# Reshaping a minibinder against a nitrate reductase

A methionine lies on one of this target's strands, its long, greasy side chain flanked by valines and another methionine. Around that patch are backbone groups available for hydrogen bonds, a helix bearing lysine and arginine, and a loop with a tyrosine. The target is a nitrate reductase from a Rhodospirillaceae bacterium, possibly just one domain of it, and the binder is a 94-residue minibinder.

Target sequence: MFSNPKKQNADHTNRVKALVRDIWGIDEGVVIMVSELKCYEDGCPELETVVVLMDEGAQPKTIKINKCLSEIDVKTISSHCPA

Starting binder: SEEERAQRELLRTLRRRARRLRRAIKSGDKARVRREVRRALRALKLLNVDVDEDAPSASAKTMLEALRTQIRLLSSPGYRDIDIAEEYREIAAQ

A model of the two together, with the target as the first chain:
Amino acid sequence: MFSNPKKQNADHTNRVKALVRDIWGIDEGVVIMVSELKCYEDGCPELETVVVLMDEGAQPKTIKINKCLSEIDVKTISSHCPA
Amino acid sequence: SEEERAQRELLRTLRRRARRLRRAIKSGDKARVRREVRRALRALKLLNVDVDEDAPSASAKTMLEALRTQIRLLSSPGYRDIDIAEEYREIAAQ
Repeated sequence: MFSNPKKQNADHTNRVKALVRDIWGIDEGVVIMVSELKCYEDGCPELETVVVLMDEGAQPKTIKINKCLSEIDVKTISSHCPA
Repeated sequence: SEEERAQRELLRTLRRRARRLRRAIKSGDKARVRREVRRALRALKLLNVDVDEDAPSASAKTMLEALRTQIRLLSSPGYRDIDIAEEYREIAAQ
């Protein structure tokens, strides 16, 4: 019980999801998916956050953020708003 | 390596979940769809992927799209799930 990375990540994904919905003004009917992945490619940060917007009948929209979940704040989300 | 092998096995599992969910949707069997949606959600939760399952538009097709999206992300060269070895170790311990 000393480390619970799954709970810490779950808390962060919930926070990021809430920020995305609020700041980007995402309609209630759109499903938001948040994940954090390790990136090993040259020029990639070690961890990236991926936000996916899924609206029925549309192609999923994927937004990659070059920050780990814990580093994401209001400014980060504001600066990555999709068109 | 051990991480690469675990990643391949994870992808095989996710692809199987996606195939079974797609077939369940095509079948029109509501009980079968419910079972495969629960299995998809369990798989995504094991990966710490947060999908807003309570959204008004959430559906079996939404879960299938979530699985397909995660498969695409993890299939990209140089990308891996953060805790893949620990997650499989926890499952194997059960």

Every structure here is predicted, and every verdict on binding is computed from those structures rather than measured.

In the starting model, the binder's loop around Asp50 runs along the target strand carrying Met33. Its third helix covers target Met33, Val52 and Met54, and the following loop reaches target Lys38 and Tyr40. A script chooses the mutations, all in the binder, and applies them to the running best, which begins as the starting design.

## Arg80→Ala

Loop residue Arg80 makes a backbone hydrogen bond with target Lys38 and lies against target Tyr40. The alanine variant should bind far less tightly than the running best, and is dropped. It yields no reliable model of the complex. Alanine keeps the same backbone groups, so the likely loss is the long side chain resting on the tyrosine ring.

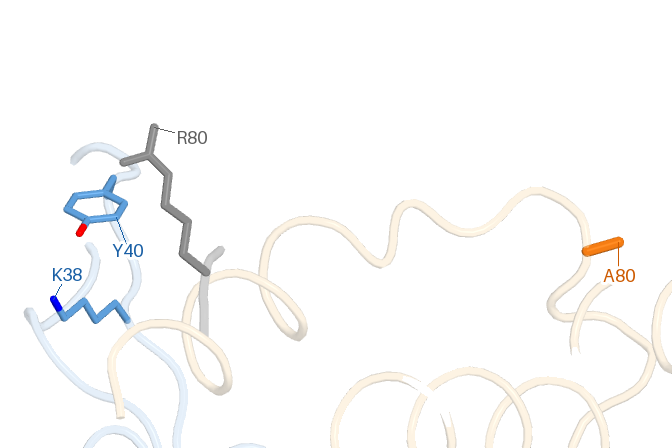
Arg80→Ala laid onto the earlier design's pose near target Lys38 and Tyr40, with the old side chain gray, the new one orange and target residues blue. Each close-up shows one of several predicted models, with close polar atoms joined by dashes; a bond that most other predictions lack is treated as absent in the text.

## Asn48→Gly, Ala58→Phe, Thr62→Ile and Gly78→Ile

Among these loop residues, Asn48 touches target Asn9, Ala58 grazes target Val31, and Gly78 bonds backbone to backbone with target Tyr40. Thr62, in the third helix, also meets target Val31. Predicted binding improves, and this mutant becomes the running best.

Phe58 now sits on target Val31, while Ile62 extends to target Met54 and Asp55. Ile78 keeps the backbone bond and adds target Glu41, and Gly48 only skims the surface. More hydrophobic coverage is a plausible explanation, though no one mutation can take the credit.

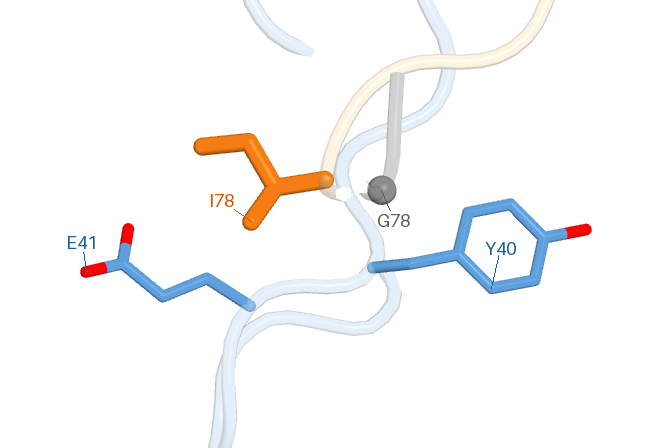
Gly78→Ile beside target Tyr40 and Glu41.

## Ile78→Leu

The new Ile78 bonds to the backbone of target Tyr40 and leans on target Glu41. Leucine brings no predicted change from the running best, so isoleucine stays. Both contacts persist, suggesting that it matters little where this side chain branches.

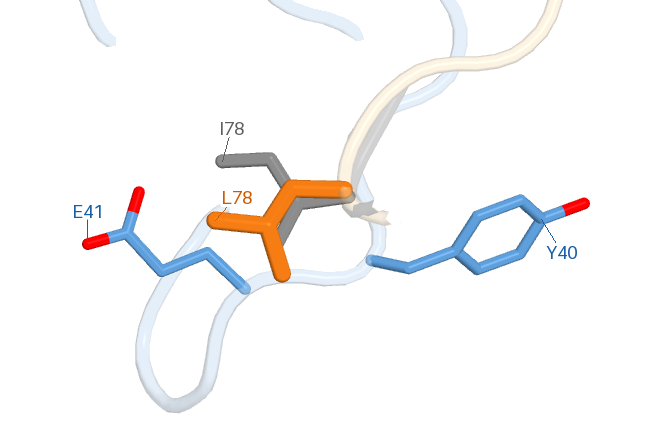
Ile78→Leu beside target Tyr40 and Glu41.

## Thr69→Ile

Thr69, in the third helix, rests on target Val52. The isoleucine variant should bind more tightly than the running best, and takes its place. Ile69 keeps that contact and also reaches target Pro60. Trading a hydroxyl for a larger hydrocarbon group probably suits these nonpolar neighbors, which offer no side-chain hydrogen bonds.

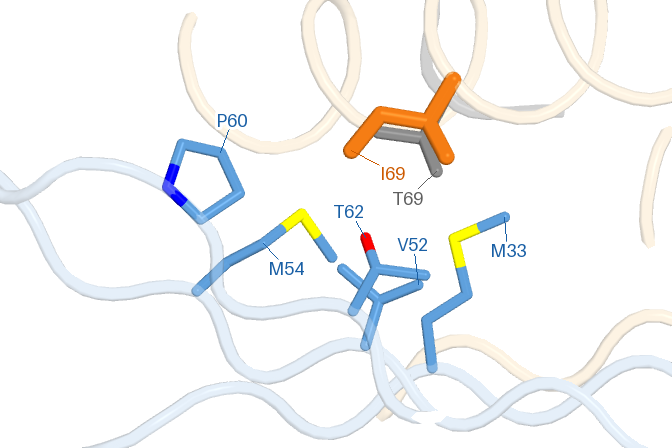
Thr69→Ile among target Met33, Val52, Met54 and Pro60.

## Glu86→Tyr

Glu86, in the fourth helix, has no consistent contact with the target. With tyrosine, the computed binding call is unchanged, and the mutation is left behind. The ring does find target Pro5, but a contact out by the target's N-terminus apparently adds little.

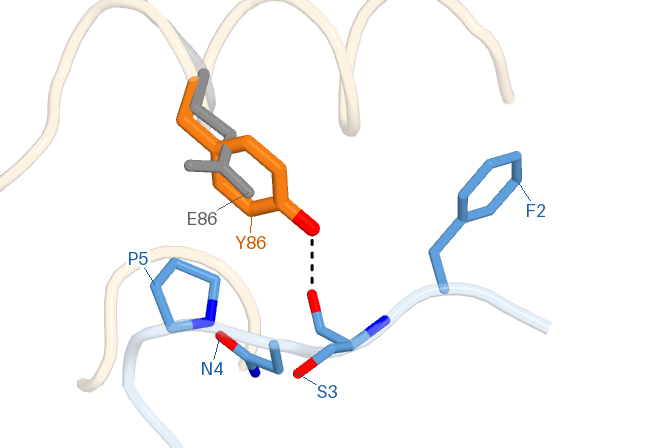
Glu86→Tyr near target Phe2, Ser3, Asn4 and Pro5.

## Gln70→Ala

Gln70 extends from the third helix to lie against target Met33. Alanine is a large predicted regression from the running best and is discarded. It hardly reaches the methionine, while binder Ile82 loses target Glu36 and binder Glu87 loses target Lys6. Glutamine's length may fill space over the strand and help seat the rest of the binder.

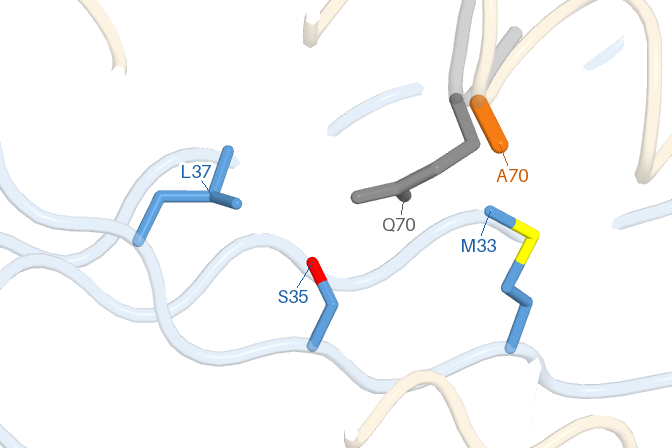
Gln70→Ala near target Met33, Ser35 and Leu37.

## Leu47→Asp, Asp52→Lys, Glu65→Arg and Gln70→Glu

Leu47, in the second helix, hydrogen-bonds through its backbone to target Lys6. Loop residue Asp52 forms a salt bridge with target Arg21 and a backbone bond with target Ile32. In the third helix, Glu65 touches target Met54 and Pro60, and Gln70 touches target Met33.

This variant should bind much less tightly than the running best, which stands. No dependable pose emerges. Lys52 would put a positive charge by the target's arginine, but every mutation here alters charge, so the cause is unresolved.

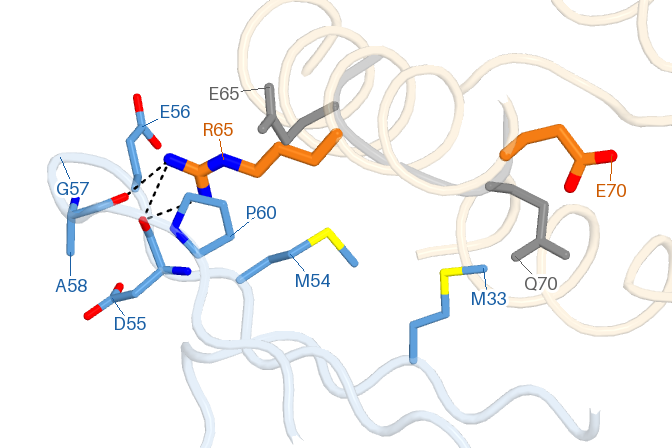
Glu65→Arg and Gln70→Glu near target Met33, Met54, Glu56 and Pro60.

## Val49→Leu, Phe58→Leu, Glu65→His and Arg72→Met

In the loop, Val49 nestles against target Met33 and Ser35, and Phe58 covers target Val31. In the third helix, Glu65 meets target Met54 and Pro60, while Arg72 has no regular partner on the target.

Predicted binding is greatly weakened, and none of the mutations is kept. The complex cannot be modelled with confidence. The leucines retain hydrophobic character but alter shape, which could matter in a close fit, though their effects cannot be separated from the others.

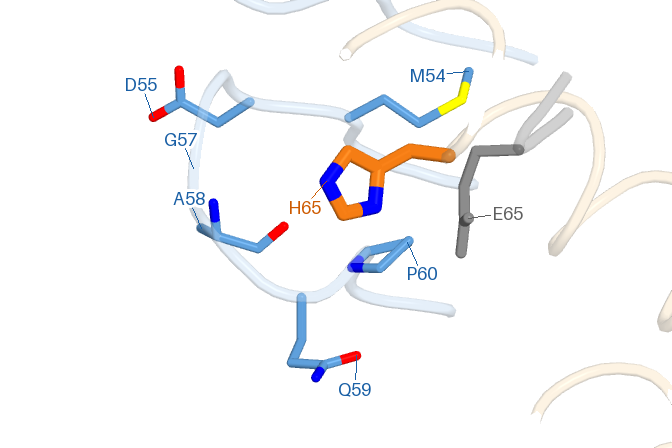
Glu65→His near target Met54, Asp55 and Pro60.

## Asp50→Glu, Asp52→Leu, Leu73→Asn and Arg80→Leu

Asp50 touches target Thr13, forms a salt bridge with target Lys17 and bonds to the backbone of target Val34. Asp52 pairs with target Arg21 and Ile32. Leu73, in the third helix, covers target Leu37 and Val50, and Arg80 engages target Lys38 and Tyr40.

The combination is a steep predicted regression and is set aside. Its placement on the target is uncertain. Removing a charge partner, making a hydrophobic contact polar and again replacing Arg80 could each contribute.

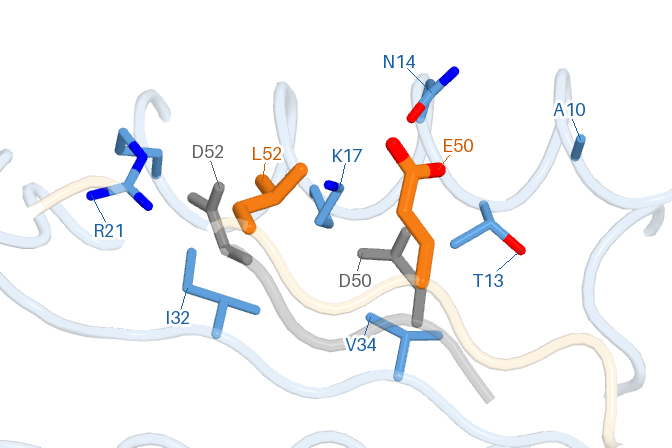
Asp50→Glu and Asp52→Leu laid onto the earlier design's pose near target Thr13, Lys17, Arg21, Ile32 and Val34.

## Leu47→Pro, Ile62→Lys, Glu65→Gly and Tyr79→Glu

Leu47's backbone bonds to target Lys6. Ile62 contacts target Val31, Met54 and Asp55, and Glu65 contacts target Met54 and Pro60. Loop residue Tyr79 lies against target Leu37 and Cys39 and hydrogen-bonds to target Glu48. This variant should bind far less tightly than the running best, so it goes no further.

Lys62 gains a salt bridge to target Glu56 and a bond to the backbone of target Gly29, but leaves the methionine. Pro47 and Gly65 only brush the target. Glu79 has no lasting contact, perhaps repelled by target Glu48, and binder Ile78 loses its bond to target Tyr40. The new polar contacts seem a poor exchange for so much lost packing.

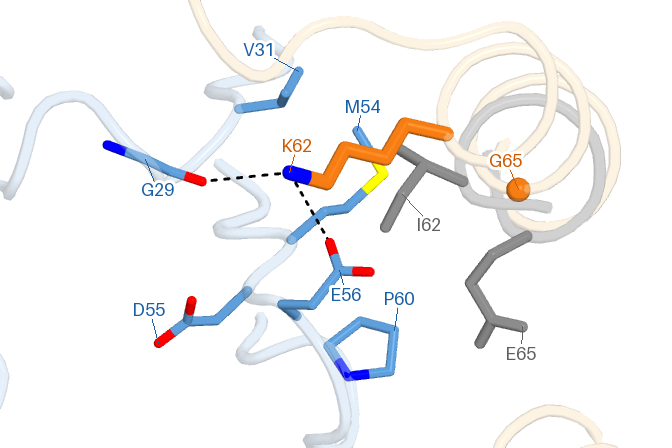
Ile62→Lys and Glu65→Gly near target Gly29, Val31, Met54, Glu56 and Pro60.

## Asp50→Ala, Ile62→Val, Leu73→Val and Asp81→Ala

Asp50 and loop residue Asp81 form salt bridges with target Lys17 and Lys6, respectively. Ile62 spans target Val31, Met54 and Asp55, and Leu73 spans target Leu37 and Val50. The binding call is a predicted weakening, and the running best stays.

Both salt bridges disappear, although Ala50 keeps the backbone bond to target Val34. Val62 still reaches the target's valine and methionine, but Val73 falls short of target Val50. Lost charge pairing, thinner packing or both may be responsible.

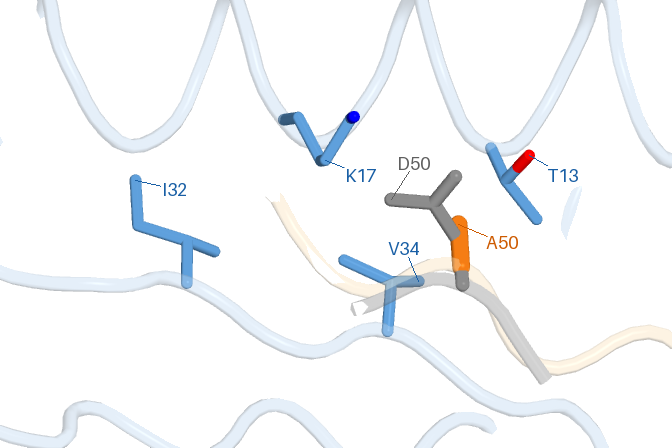
Asp50→Ala near target Thr13, Lys17, Ile32 and Val34.

## Leu47→Phe, Gly48→Val, Pro56→Leu and Phe58→Ser

Leu47 bonds to target Lys6, and Gly48 skims that lysine and target Val34. Further along the loop, Pro56 touches target Gly29 and Phe58 touches target Val31. Together, the mutations are a major predicted step back and are not adopted.

No convincing pose is found. Replacing a glycine and a proline may reshape the loop, and serine gives up a hydrophobic ring, but none of these effects is isolated.

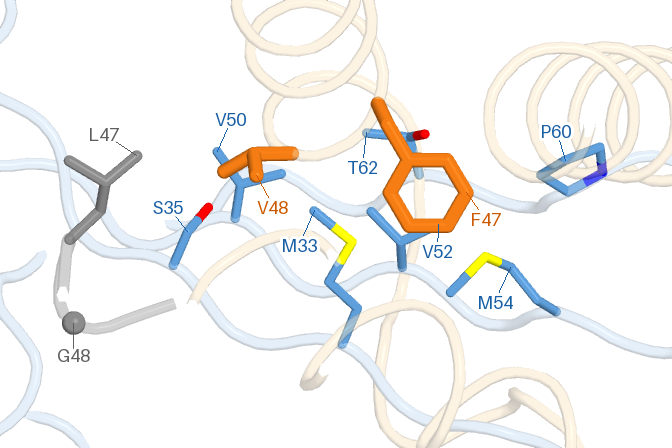
Gly48→Val and Leu47→Phe laid onto the earlier design's pose near target Met33, Ser35, Val50 and Val52.

## Asp81→Ser

Asp81 forms a salt bridge with target Lys6. The serine variant should bind about as well as the running best, which keeps its aspartate. Ser81 merely grazes target Lys38, and binder Glu87 also loses its bridge to target Lys6, while binder Glu3 gains a hydrogen bond to target Tyr40. Charge pairing with Lys6 on the target looks dispensable, or at least easily offset.

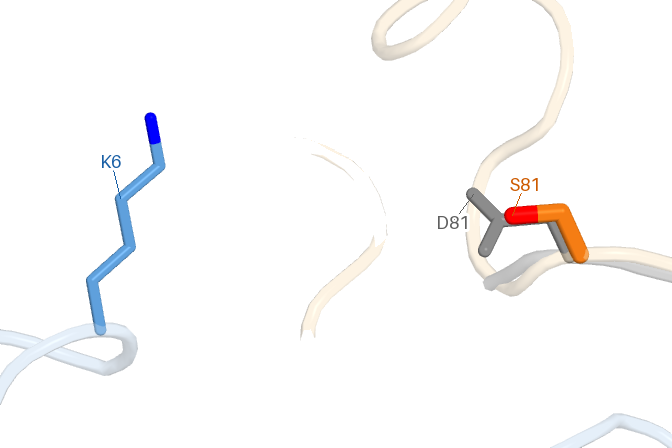
Asp81→Ser near target Lys6.

## Leu47→Asp

Leu47 meets target Lys6 through a backbone hydrogen bond. With aspartate as the only mutation, predicted binding weakens sharply, and leucine stays. There is no trustworthy pose, so this mutation could by itself account for the earlier group that included it.

The contacts do not explain the loss, since aspartate could make the same backbone bond. Leucine may instead help hold the binder's second helix and adjoining loop in shape.

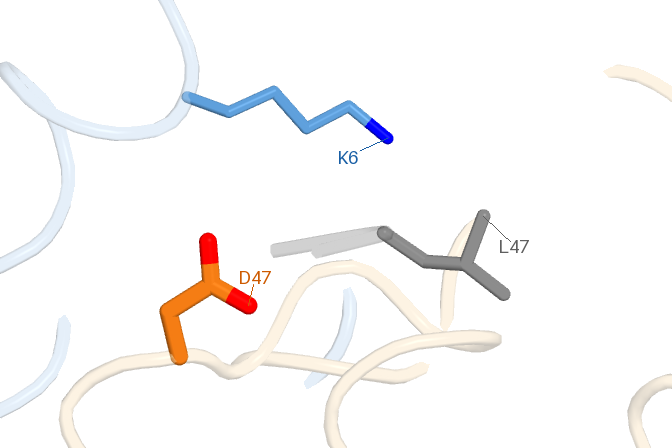
Leu47→Asp laid onto the earlier design's pose near target Lys6.

## Ile78→Val

Ile78 pairs its backbone with target Tyr40 and touches target Glu41. Valine amounts to no predicted change and is not carried forward. Like leucine, it preserves both contacts, so this position appears to accept a range of aliphatic shapes.

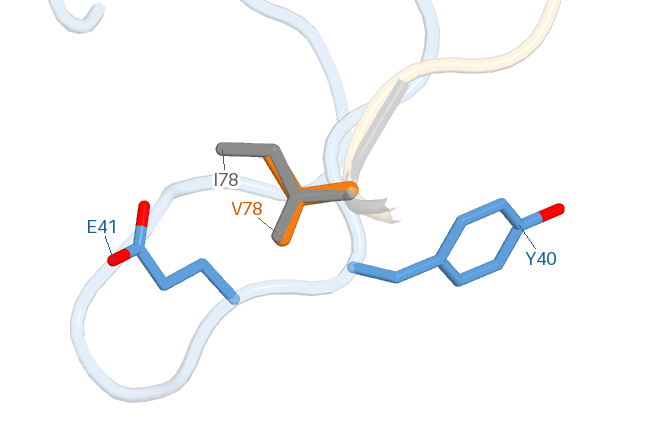
Ile78→Val beside target Tyr40 and Glu41.

## Val49→His

Val49 fits against target Met33 and Ser35. The histidine variant should bind much less tightly than the running best, and is dropped. The model cannot place it reliably. A bulkier, polar ring probably fits badly where the loop runs close to the target strand, and a size limit would also be consistent with the earlier mutant containing Leu49.

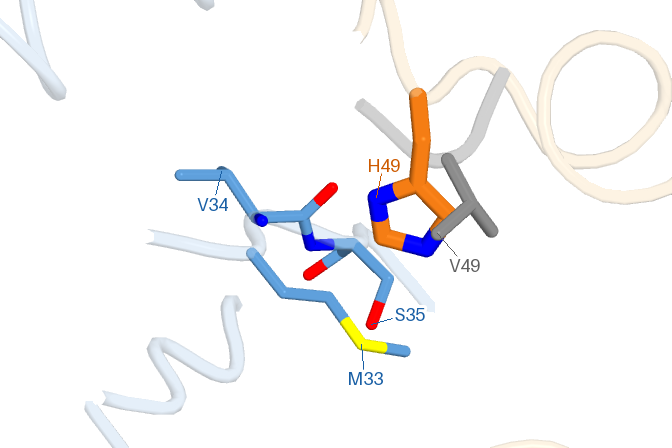
Val49→His laid onto the earlier design's pose near target Met33, Val34 and Ser35.

## Asp52→Val

Asp52 combines a salt bridge to target Arg21 with a backbone bond to target Ile32. The computed call for valine is much weaker binding, so aspartate remains.

Val52 in the binder keeps the backbone bond and contacts target Lys17 and Ile32, but the salt bridge is gone. Binder Val49, Ala55 and Ser57 lose contacts too. The negative charge likely anchors this loop, which fits the mutants that had lysine or leucine here.

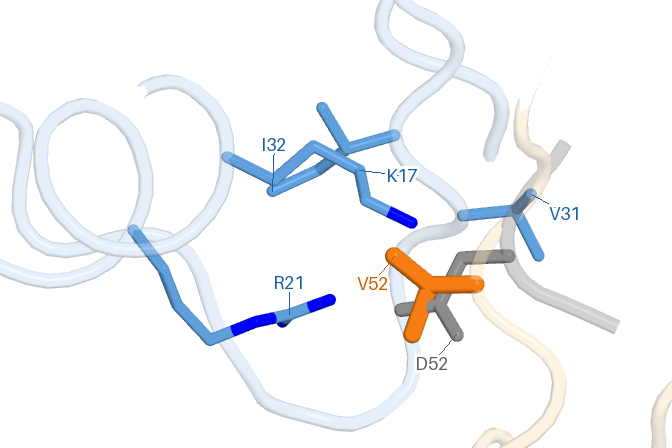
Asp52→Val near target Lys17, Arg21, Val31 and Ile32.

## Ser57→Gly

Loop residue Ser57 hydrogen-bonds to target Gly29, through both backbone and side chain, and to target Asp55. Glycine is a predicted improvement and becomes the running best.

Only the backbone bond to target Gly29 survives, while binder Pro56 gains contact with target Glu28. That hardly explains the gain. Glycine's wider range of backbone angles may let the loop settle with less strain.

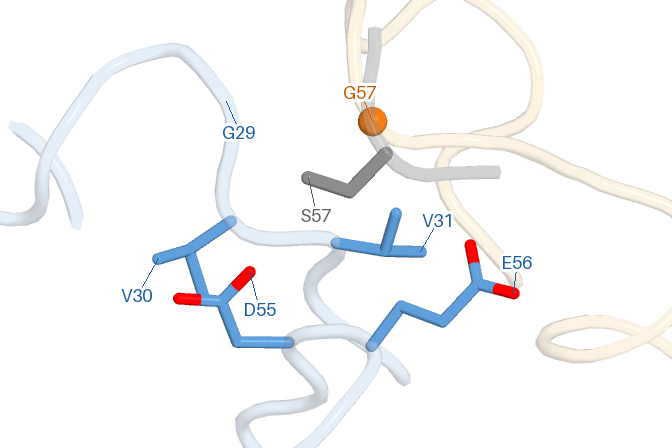
Ser57→Gly near target Gly29, Val31, Asp55 and Glu56.

## Ser59→Thr

Ser59, in the same loop, makes only glancing contact with target Glu56. The threonine variant should bind about as well as the running best, so serine stays. The contact remains marginal, and the added methyl group seems to find nothing to pack against.

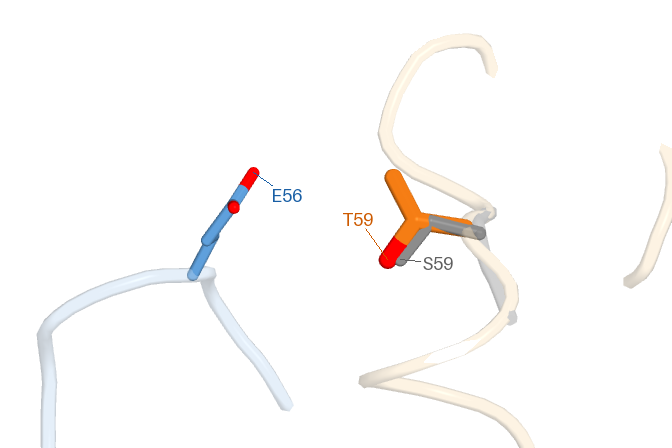
Ser59→Thr near target Glu56.

## The resulting design

The overall best is the Ser57→Gly mutant, which also carries Asn48→Gly, Ala58→Phe, Thr62→Ile, Thr69→Ile and Gly78→Ile. Its interface is modelled with confidence, and it is predicted to bind far better than the starting design.

Final binder: SEEERAQRELLRTLRRRARRLRRAIKSGDKARVRREVRRALRALKLLGVDVDEDAPGFSAKIMLEALRIQIRLLSSPIYRDIDIAEEYREIAAQ

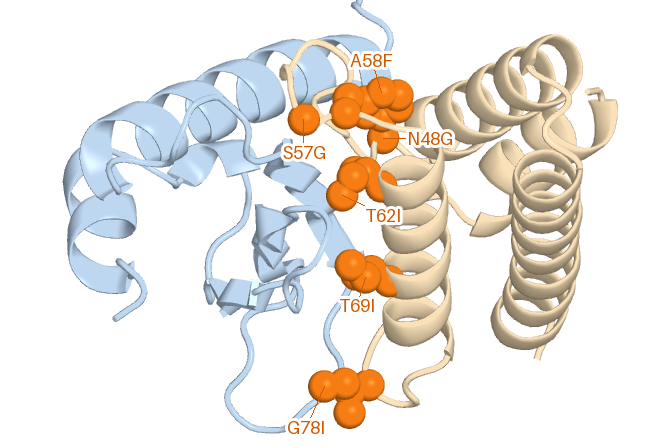
The whole final complex, with the target pale blue, the binder pale orange and the side chains that differ from the start as orange spheres.

## What this target wants from a binder

The predictions favor hydrophobic coverage of target Val31, Met33, Val52, Met54 and Pro60. Isoleucine at binder position 69 helps on its own, while Phe58 and Ile62 are supported as part of a group. Target Met33 appears to want a compact Val49 and the reach of Gln70, which in the final model also hydrogen-bonds to target Ser35.

They also favor backbone pairing on either side of that patch: binder Asp50, Asp52 and Gly57 with target Val34, Ile32 and Gly29, and binder Ile78 and Arg80 with target Tyr40 and Lys38. Side chains still count here. Position 52 prefers an acid facing target Arg21, position 80 its long arginine, and position 57 glycine over serine. Asp50's charge and the packing of Leu73 and Tyr79 look worth keeping, although they change only in combinations.

The models argue against aspartate at binder position 47, histidine at 49, loss of the acid at 52, and trimming 70 or 80 to alanine. They leave room for any of isoleucine, leucine or valine at 78, and show little preference among the residues tried singly at 59, 81 and 86.